The starting design is a 63-residue minibinder of three helices, and its target is the transcriptional regulator SarZ from Eubacterium, a DNA-binding protein of the helix-turn-helix class. No laboratory binding data support what follows: the structures and the outcomes alike are computed.

Target, SarZ: MYIDQVLKFADILIDYVRHVTTEIDALFADVLSDNGLTILQSRVLTEVKHANTITIGALADTLKLNKANVSNMCKKLAQAGFLNRFRDKNDERVVLVSLTEKGQETLKEIDRVIQSRYAQVMENTPPEDFEALQTGMDTIEALLARMHEANQNSKKEEHADE
Starting design: FKERIEKNKKLRKELFKDLKKGSFETMLRLKDLLVFDLAEYIAEVFPNEETKEFLKELYEKRR

This is the structural model for those sequences.
């Protein structure tokens, strides 16, 4: 009854996330492969670019990834010439990364290809479509926030201590 | 949770302003909000083994 509707809603959202992930990744896959990068490696490089210099720990936190996996990925990216890896002058236990010239030039090239390929589609898309996307995301998140609050209130009533 | 949603709403607004340029960084950051942050919200609202395994799968197949 109500439980079935709630589970169907969760399933609809899960299926949507899976589908959107696949389609977004498909937009970039060939240009990244041509540059010797996976999507996750590119995501790492873009975060390092944004931060200029960042610790492995902070990078892992930002990307919501396991620190050991990020450390290994950064080693591979450094071996391929995309990153500098170095220890903090003030604390040699801390490993920092920054983009090499090759890393910066590679991201610039990827960005130019992506812009050339998709900019006209984005330019021709009616502004109301972007507004509808934002409204849809706001609505989904507002609904999830209300459901989250209802869960918290149920826990308070069950425990009475709160 | 409420704080995270409001923070993401602000970031989402900024990214949509830049989206017309079609920049790679903007598209990747929007993917994070549209896909991974949403998946985390789903798993927090419906905290069962299926949604938690979905989230783990999603992050592992991130590539």
């Amino acid at each position: 009854m109500y439980i079935d509707q709630v589970l169907k809603f969760a399933d609809i959202l899960i299926d949507y996330v899976r589908h959107v992930t696949t389609e977004i990744d498909a937009l970039f896959a060939d240009v990244l492969s041509d540059n010797g990068l996976t999507i996750l490696q590119s995501r790492v490089l873009t975060e390092v670019k944004h931060a200029n210099t960042i610790t492995i720990g902070a990078l892992a936190d930002t990307l919501k990834l396991n620190k050991a996996n990020v450390s290994n990925m950064c080693k591979k990216l450094a071996q391929a010439g995309f990153l500098n890896r170095f220890r903090d002058k003030n604390d040699e236990r801390v490993v920092l990364v920054s983009l090499t010239e090759k890393g910066q030039e590679t991201l610039k090239e990827i960005d130019r290809v992506i812009q050339s390929r998709y900019a006209q589609v984005m330019e021709n898309t009616p502004p109301e479509d972007f507004e509808a996307l934002q409204t849809g995301m706001d609505t989904i998140e507002a609904l999830l926030a209300r459901m989250h609050e209802a869960n918290q209130n149920s826990k308070k009533e069950e425990h009475a201590d709160e | 949770f409420k704080e995270r949603i409001e923070k993401n709403k602000k970031l989402r607004k900024e990214l949509f302003k830049d989206l017309k340029k079609g920049s790679f960084e903007t598209m990747l950051r929007l993917k994070d909000l549209l896909v991974f942050d949403l998946a985390e919200y789903i798993a927090e609202v419906f905290p069962n083994e299926e949604t938690k395994e979905f989230l783990k799968e999603l992050y592992e197949k991130r590539r």

In the modelled complex, the binder lies across a largely helical face of the target. Helix 1 runs beside the target's later helices, where its I5 rests on E141 and A145, its R12 pairs with D138 and E141, and its F16 meets F130, L133 and Q134. Helix 2 supplies the middle of the interface. At one end its F24 sits among F28, L32, S42, T46, I110 and D111 of the target; further along, I42 touches L13, and V45 reaches L144, M147 and H148. Helix 3 places F54 against I14, V17 and R18, and its E57 forms a salt bridge with R18. The surface is therefore mixed, with greasy patches bordered by charged residues of both signs. One detail looks uncomfortable: the binder's E50 lies close to D11, which carries the same charge.

The first trial makes two edits, I42D and T51S. I42, on helix 2, rests on L13 of the target, while T51, on helix 3, makes only slight contact with I14. The calculation disfavors the pair by a large margin, and the starting design remains the current lead. The prediction no longer settles on one way of docking, so there are no new contacts to read. A likely reason is that aspartate brings a negative charge to a greasy spot, though the trial does not separate it from T51S.

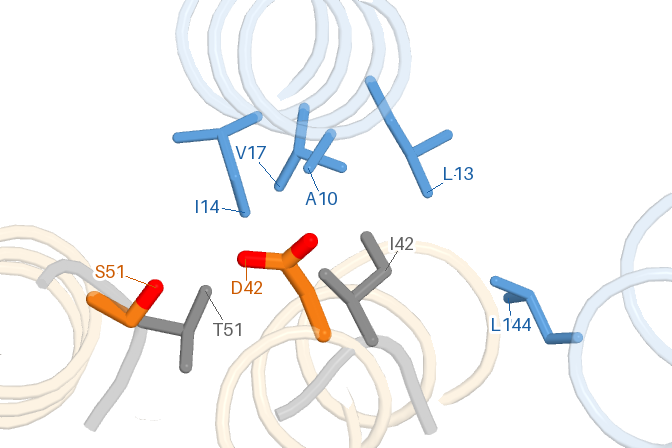
Close-up of I42D and T51S, with the old side chains in gray, the new ones in orange and the target's A10, L13, I14, V17 and L144 in blue. Throughout, dashed lines are the polar contacts of just the one model drawn; the text goes by what most predictions agree on, which may be fewer bonds.

The second trial returns to position 42 with I42Y and adds L58A. The isoleucine again starts from its contact with L13; L58, on helix 3, lies against T21 of the target. The modelled interface deteriorates badly, and the lead is unchanged. Once more the binder has no dependable placement. Tyrosine is bulkier and more polar than isoleucine, and alanine gives up most of leucine's greasy surface, so either edit could contribute.

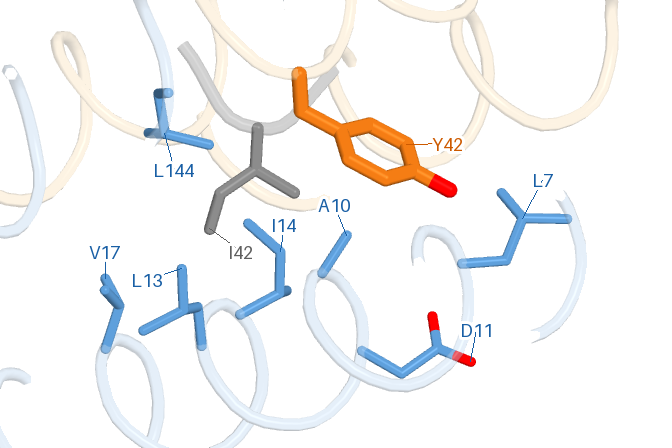
Close-up of I42Y beside the target's L7, A10, D11, L13, I14, V17 and L144.

The third trial combines F24K with F54W. F24 holds the wide contact set described above, and its backbone also hydrogen-bonds to D111. F54 touches I14, V17 and R18. The edited design is predicted to bind far worse, so the starting design stays in the lead. The docked arrangement is lost here too. Lysine puts a positive charge where an aromatic ring had met F28, L32 and I110, which probably costs a good deal, but the share due to the larger tryptophan is unknown.

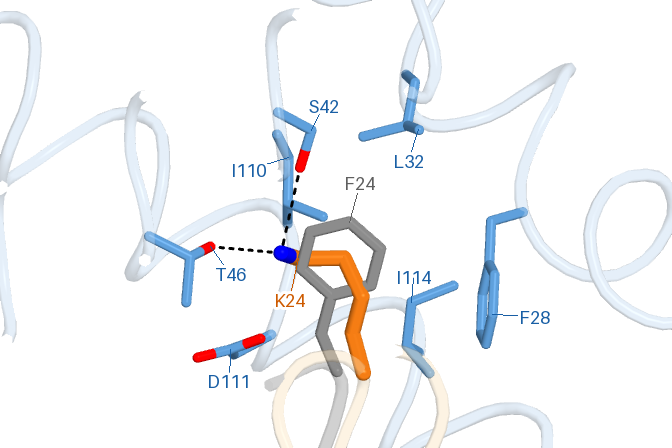
Close-up of F24K beside the target's F28, L32, S42, T46, I110, D111 and I114.

In the fourth trial the edits are I5T, on helix 1, and V35I, on helix 2. I5 covers E141 and A145 of the target, and V35 lies on T21. The result comes out behind in the prediction, and it is not carried forward. This time the pose holds. I35 widens its contact to V17, V20 and T21, whereas T5 keeps only a light touch on E141. The smaller, more polar threonine may give up more than the larger isoleucine gains, though the two are not tested apart.

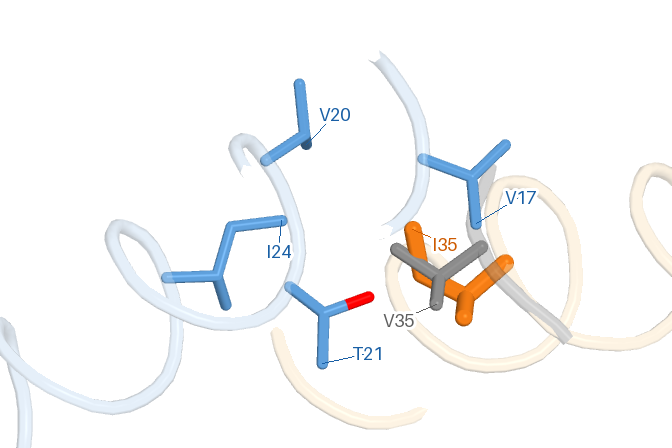
Close-up of V35I beside the target's V17, V20, T21 and I24.

The fifth trial makes D32E and L55P. D32, on helix 2, forms a salt bridge with the target's R43; L55, on helix 3, has no steady contact with the target. The calculation favors this version, which becomes the current lead with E32 and P55 in place. E32 keeps the salt bridge, and P55 touches the target no more than leucine did. Elsewhere, I42 adds I14 to its contacts and F36 reaches R43, while D37 loses a salt bridge with K64. These mixed changes do not explain the gain, nor do they show which edit matters.

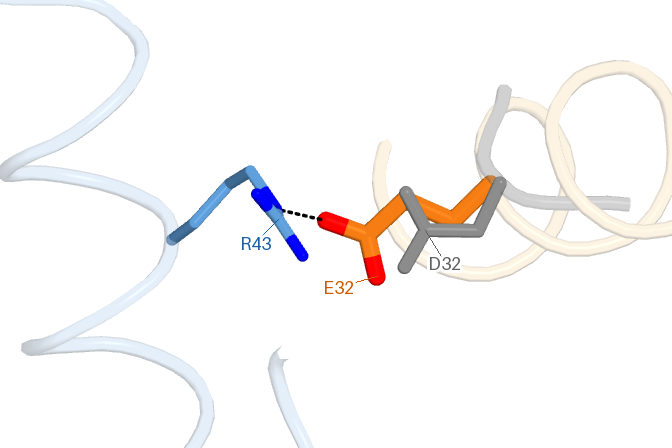
Close-up of D32E beside the target's R43.

The sixth trial applies M27L and K31N to that lead. Both positions are on helix 2: M27 lies against F28 of the target, and K31 touches I24 while pairing with D25. The modelled interface deteriorates, and the lead stands. L27 still meets F28 and N31 still meets I24, but the salt bridge to D25 is gone. Asparagine has no charge to offer that aspartate, which is a plausible reason for the loss, although M27L is present as well.

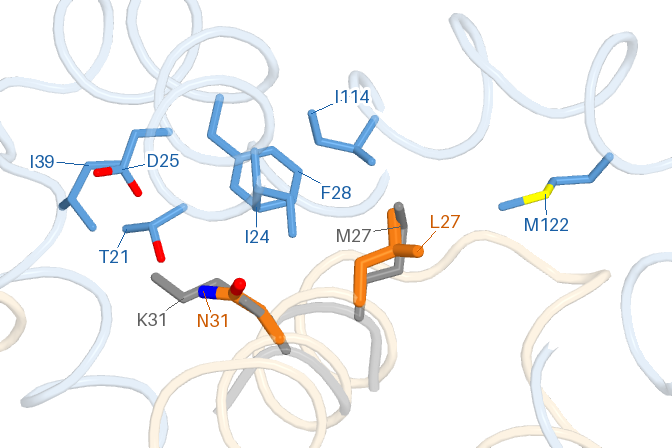
Close-up of M27L and K31N beside the target's T21, I24, D25, F28, I39, I114 and M122.

The seventh trial pairs F24M with E60D. In the current lead F24 contacts F28, L32, S42, I110 and D111, and E60, on helix 3, lies along L65 of the target. The new version is predicted to bind worse and is set aside. M24 retains F28, L32, S42 and I110, along with the backbone hydrogen bond to D111, while D60 has no steady contact. Methionine is greasy but lacks an aromatic ring, which may suit this pocket less well; the shorter acid at 60 could also play a part.

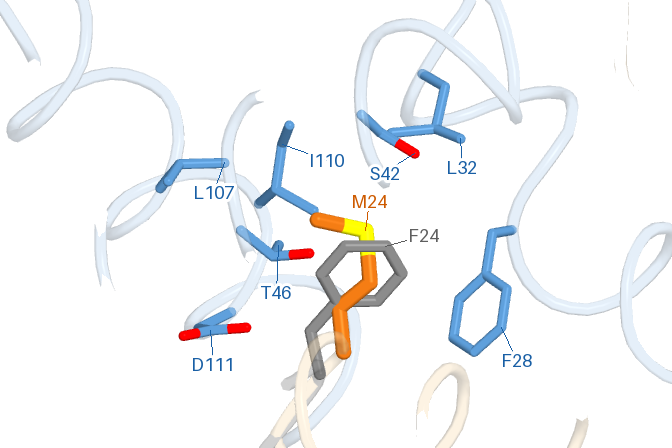
Close-up of F24M beside the target's F28, L32, S42, T46, L107, I110 and D111.

Position 31 comes up again in the eighth trial, as K31Y, together with R63A. K31 begins with its contact to I24 and its salt bridge to D25; R63, at the binder's C-terminal end, only brushes D25 and I39. The prediction puts this design about level with the lead, which is kept. Y31 spreads over T21, I24 and I39 and hydrogen-bonds to D25 and to the backbone of T21. Tyrosine's ring and hydroxyl may make up for the missing charge. A63 makes only faint contacts, with T38 and L40.

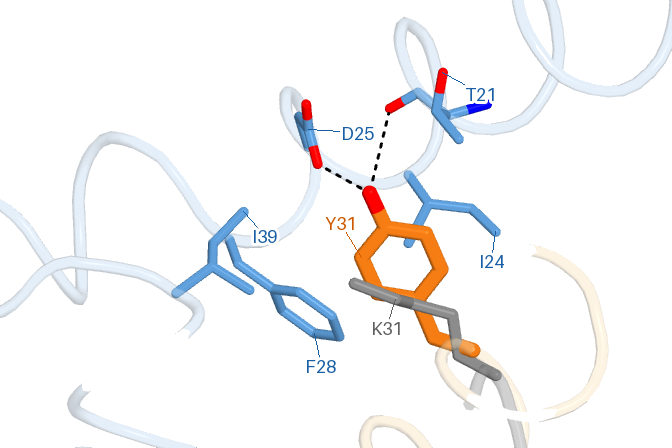
Close-up of K31Y beside the target's T21, I24, D25, F28 and I39.

The ninth trial makes F54L, again with R63A. F54 is in contact with I14, V17 and R18, and R63 has the same loose contacts as before. The calculation sees no real difference from the lead, which again stays. L54 touches the same three target residues, so a smaller greasy side chain seems able to serve here. Other changes run both ways: E50 gains a salt bridge with R18, and K61 loses one with D25.

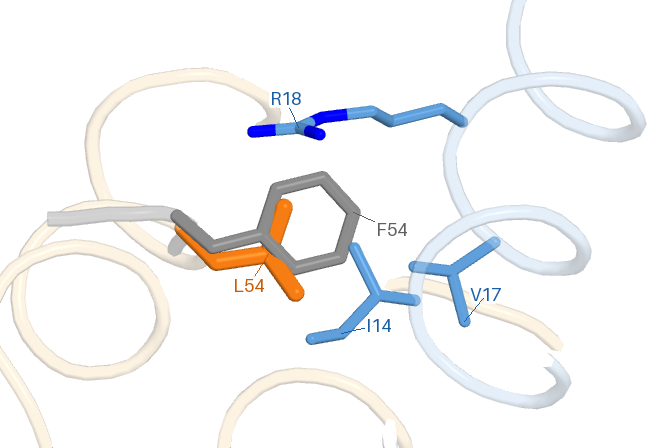
Close-up of F54L beside the target's I14, V17 and R18.

The tenth trial is a single edit, L34M, on helix 2. L34 lies against M137 of the target. The edited design comes out ahead in the prediction and becomes the current lead, now carrying M34. The new side chain still rests on M137, and K9 of the binder gains a salt bridge with D138. Methionine is longer and more flexible than leucine, which may help it settle against another methionine, but the listed contact itself is unchanged.

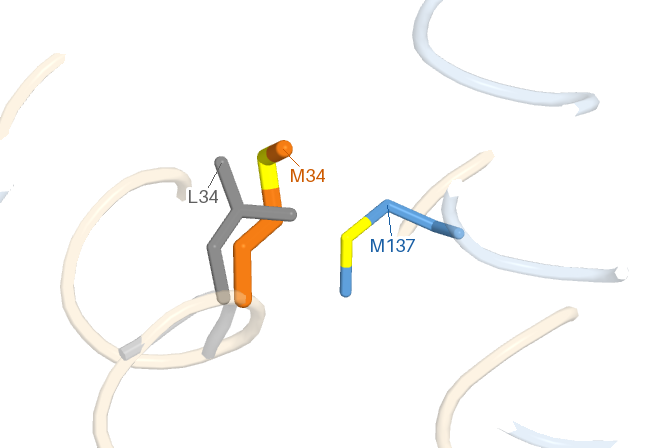
Close-up of L34M beside the target's M137.

The eleventh trial brings together D37P, on helix 2, and R63A. D37 has no steady contact with the target in this lead, and R63 still only grazes D25 and I39. The pair is predicted to bind better, so P37 and A63 join the current lead. P37 lightly touches E141, and A63 lightly touches I39. Around them, E40 regains a salt bridge with K64, I5 recovers A145 and V35 meets V17. Removing the negative charge at 37 may ease matters near E141, but the contacts do not settle which edit brings the gain.

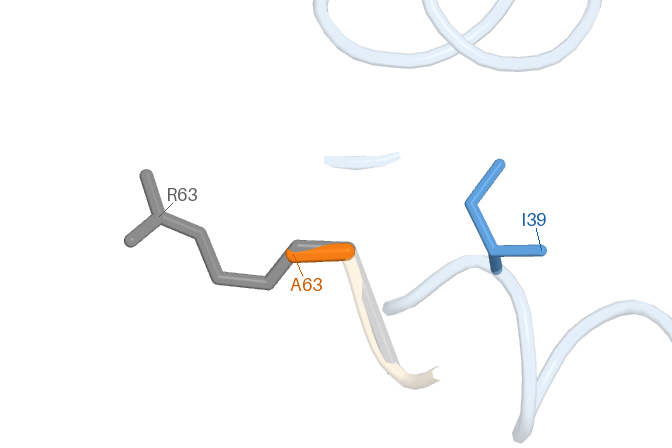
Close-up of R63A beside the target's I39.

The twelfth trial makes E57D on helix 3 and A63E at the C-terminal end. E57 holds a salt bridge with the target's R18, and A63 has its slight contact with I39. The modelled interface deteriorates, and the lead remains in place. D57 and E63 both lack steady contacts, and R62 loses its backbone hydrogen bond with I39. Aspartate is shorter than glutamate and may fail to reach R18, though the new charge at 63 could also disturb this end.

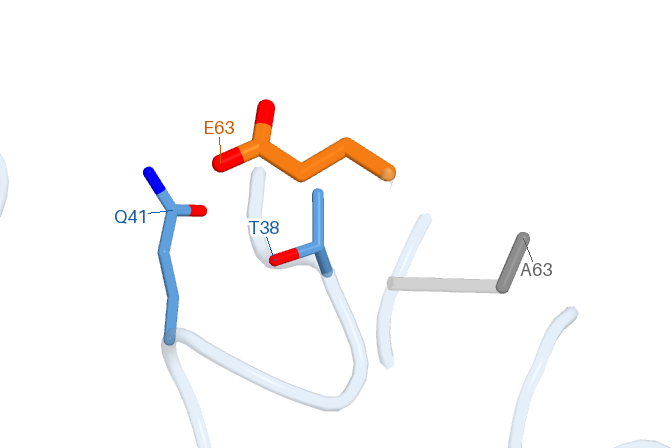
Close-up of A63E near the target's T38 and Q41, with the old binder laid onto the new pose.

In the thirteenth trial, L38Y on helix 2 is joined by E60D. L38 sits among V17, M137 and I140 of the target, and E60 makes light contact with L40 and L65. The calculation disfavors the change, and the lead is retained. Y38 keeps V17, touches E141, and hydrogen-bonds to E141 and to the backbone of M137, but its contact with I140 is lost. The gain in polar contacts apparently does not repay the loss of greasy fit, with E60D again a possible contributor.

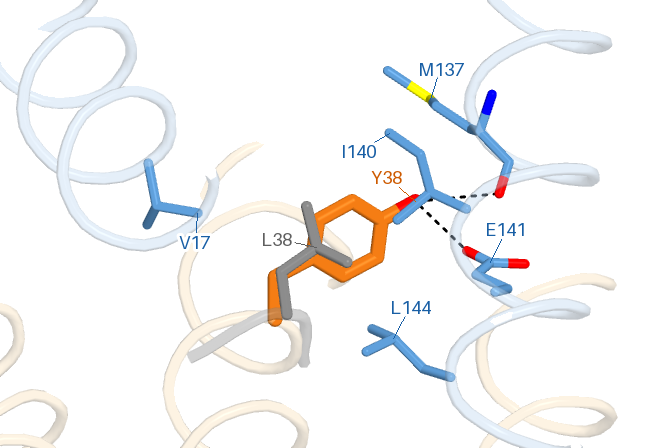
Close-up of L38Y beside the target's V17, M137, I140, E141 and L144.

The fourteenth trial makes K20F, on helix 1, and A63V. K20 lies against F130 of the target; A63 barely meets I39. The result is predicted to bind worse, and the lead does not change. F20 leaves F130 for faint contacts with A119, M122 and E123, while V63 stays much as alanine was. An aromatic side chain without a firm greasy partner may gain little here, but the valine is not ruled out as a cause.

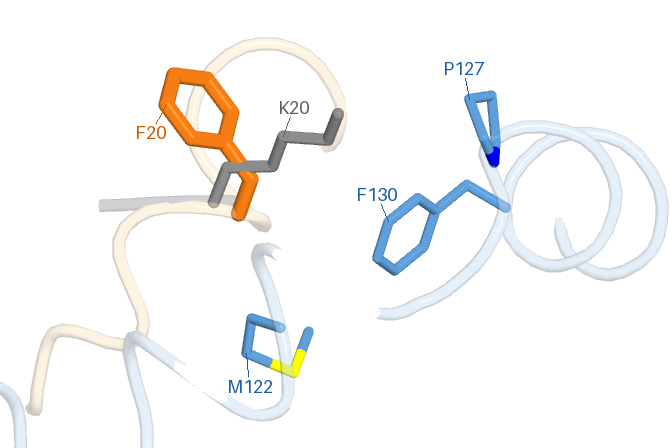
Close-up of K20F beside the target's M122, P127 and F130.

The fifteenth trial is E40L alone. E40, on helix 2, forms a salt bridge with K64 of the target. The edited design falls far behind in the prediction, and the lead keeps its glutamate. L40 has no steady contact, and R62 loses both its contact with L40 of the target and its backbone hydrogen bond with I39. Since this edit stands alone, the drop belongs to it, and the likely reason is that leucine cannot answer the lysine's charge.

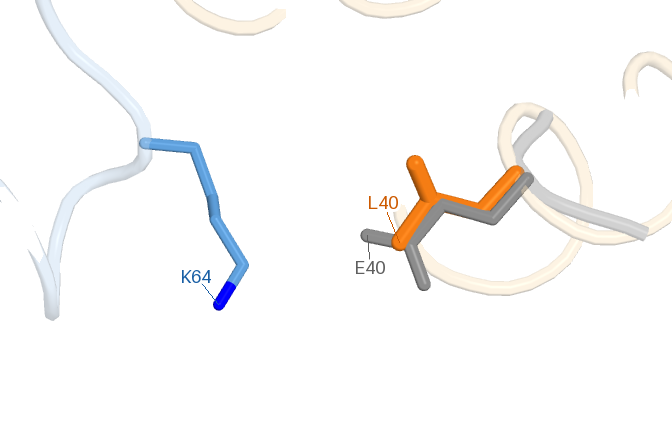
Close-up of E40L beside the target's K64.

The sixteenth trial combines K21F, on helix 1, with E60D. K21 just reaches Q115 of the target, and E60 lightly touches L40 and L65. The version is disfavored by the calculation and is dropped. F21 still only reaches Q115, while D60 rests more firmly on L65. Contacts made by I5 with A145, V35 with V17 and K61 with T21 disappear, but nothing at the edited positions clearly accounts for the result.

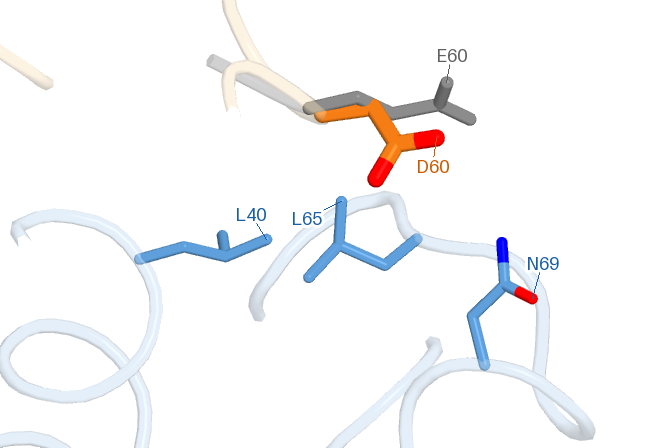
Close-up of E60D beside the target's L40, L65 and N69.

The seventeenth trial exchanges one greasy side chain for another at two places, V35L and L58I. V35 lies on V17 of the target and L58 on T21. The outcome is essentially level with the lead, which stays as it is. L35 now covers V20 and T21, and I58 covers V17, so the two positions roughly trade neighbors. Their similar size and greasiness probably explain why so little changes.

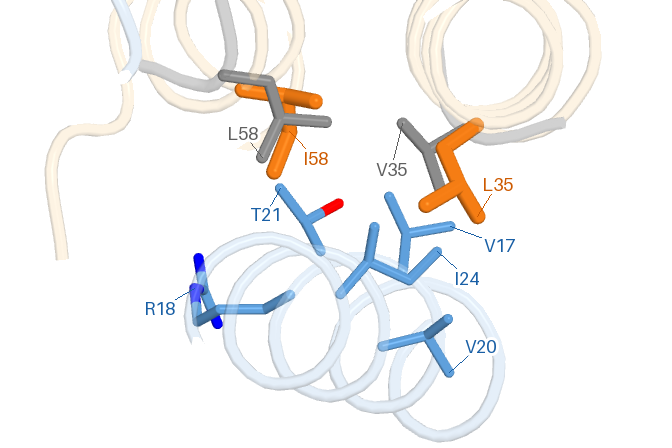
Close-up of V35L and L58I beside the target's V17, R18, V20, T21 and I24.

The eighteenth trial is the single edit S23H, in the loop before helix 2. S23 has slight contact with D111 and Q115 of the target. The prediction scarcely moves, and the lead is kept. H23 lies on both residues and hydrogen-bonds to both, while I5 loses A145. The added contacts bring no visible benefit, perhaps because this polar edge is open to water.

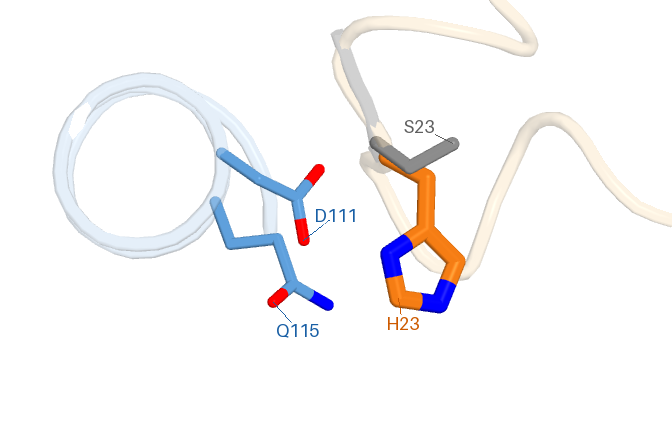
Close-up of S23H beside the target's D111 and Q115.

The nineteenth trial makes F24L and E60L. F24 now contacts F28, L32, S42, I110, D111 and I114, and E60 lightly touches L40 and L65. The modelled interface deteriorates, and the lead is unchanged. L24 keeps every one of those contacts except D111, along with the backbone hydrogen bond, and L60 lies on L65. Salt bridges from E25 to K49 and from E32 to R43 are lost. The missing aromatic ring is one plausible reason, with E60L another candidate.

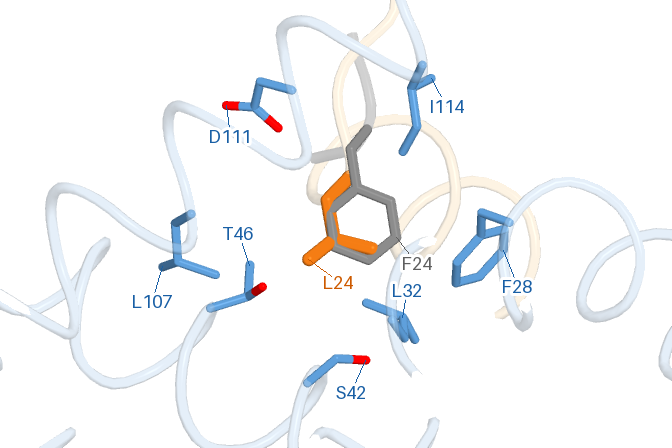
Close-up of F24L beside the target's F28, L32, S42, T46, L107, D111 and I114.

This leaves the lead from the eleventh trial as the overall best. It differs from the starting design by D32E, L34M, D37P, L55P and R63A, and it is predicted to bind far better than that design.

Final design: FKERIEKNKKLRKELFKDLKKGSFETMLRLKELMVFPLAEYIAEVFPNEETKEFPKELYEKRA

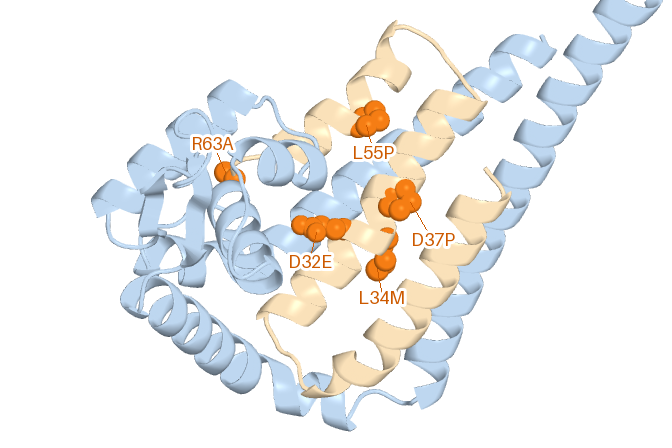
The whole final complex, with the target in pale blue, the binder in pale orange and the side chains that differ from the start as orange spheres.

Taken together, the predictions favor a binder that matches this target's greasy patches and answers the charges around them. Position 24 appears to want phenylalanine among F28, L32, I110 and I114: lysine, methionine and leucine all fall behind, though each is tried with a second edit. Position 42 favors a compact greasy side chain near L13 and I14, since aspartate and tyrosine both appear in designs that lose their pose. Position 38 seems better served by leucine than by tyrosine. Positions 35, 54 and 58 allow some exchange among greasy side chains, but tryptophan at 54 and alanine at 58 occur only in failed pairs.

Among the charged positions, glutamate at 40, facing K64, has the clearest support because its replacement is tested alone. Glutamate at 57 suits R18, and an acid at 32 suits R43. Position 31 needs a partner for D25, either lysine or, it seems, tyrosine, while asparagine does less well. Methionine at 34 is favored on its own evidence. The prolines at 37 and 55 and the alanine at 63 arrive in favorable pairs, so their separate worth is unknown, and they are not a general license to put proline in helices. Glutamate at 60 is best left alone, since every design that changes it falls behind, always with another edit present. What to avoid is charge or excess bulk in the greasy patches, the loss of a charge that faces an opposite one, and the assumption that more contacts must mean stronger predicted binding.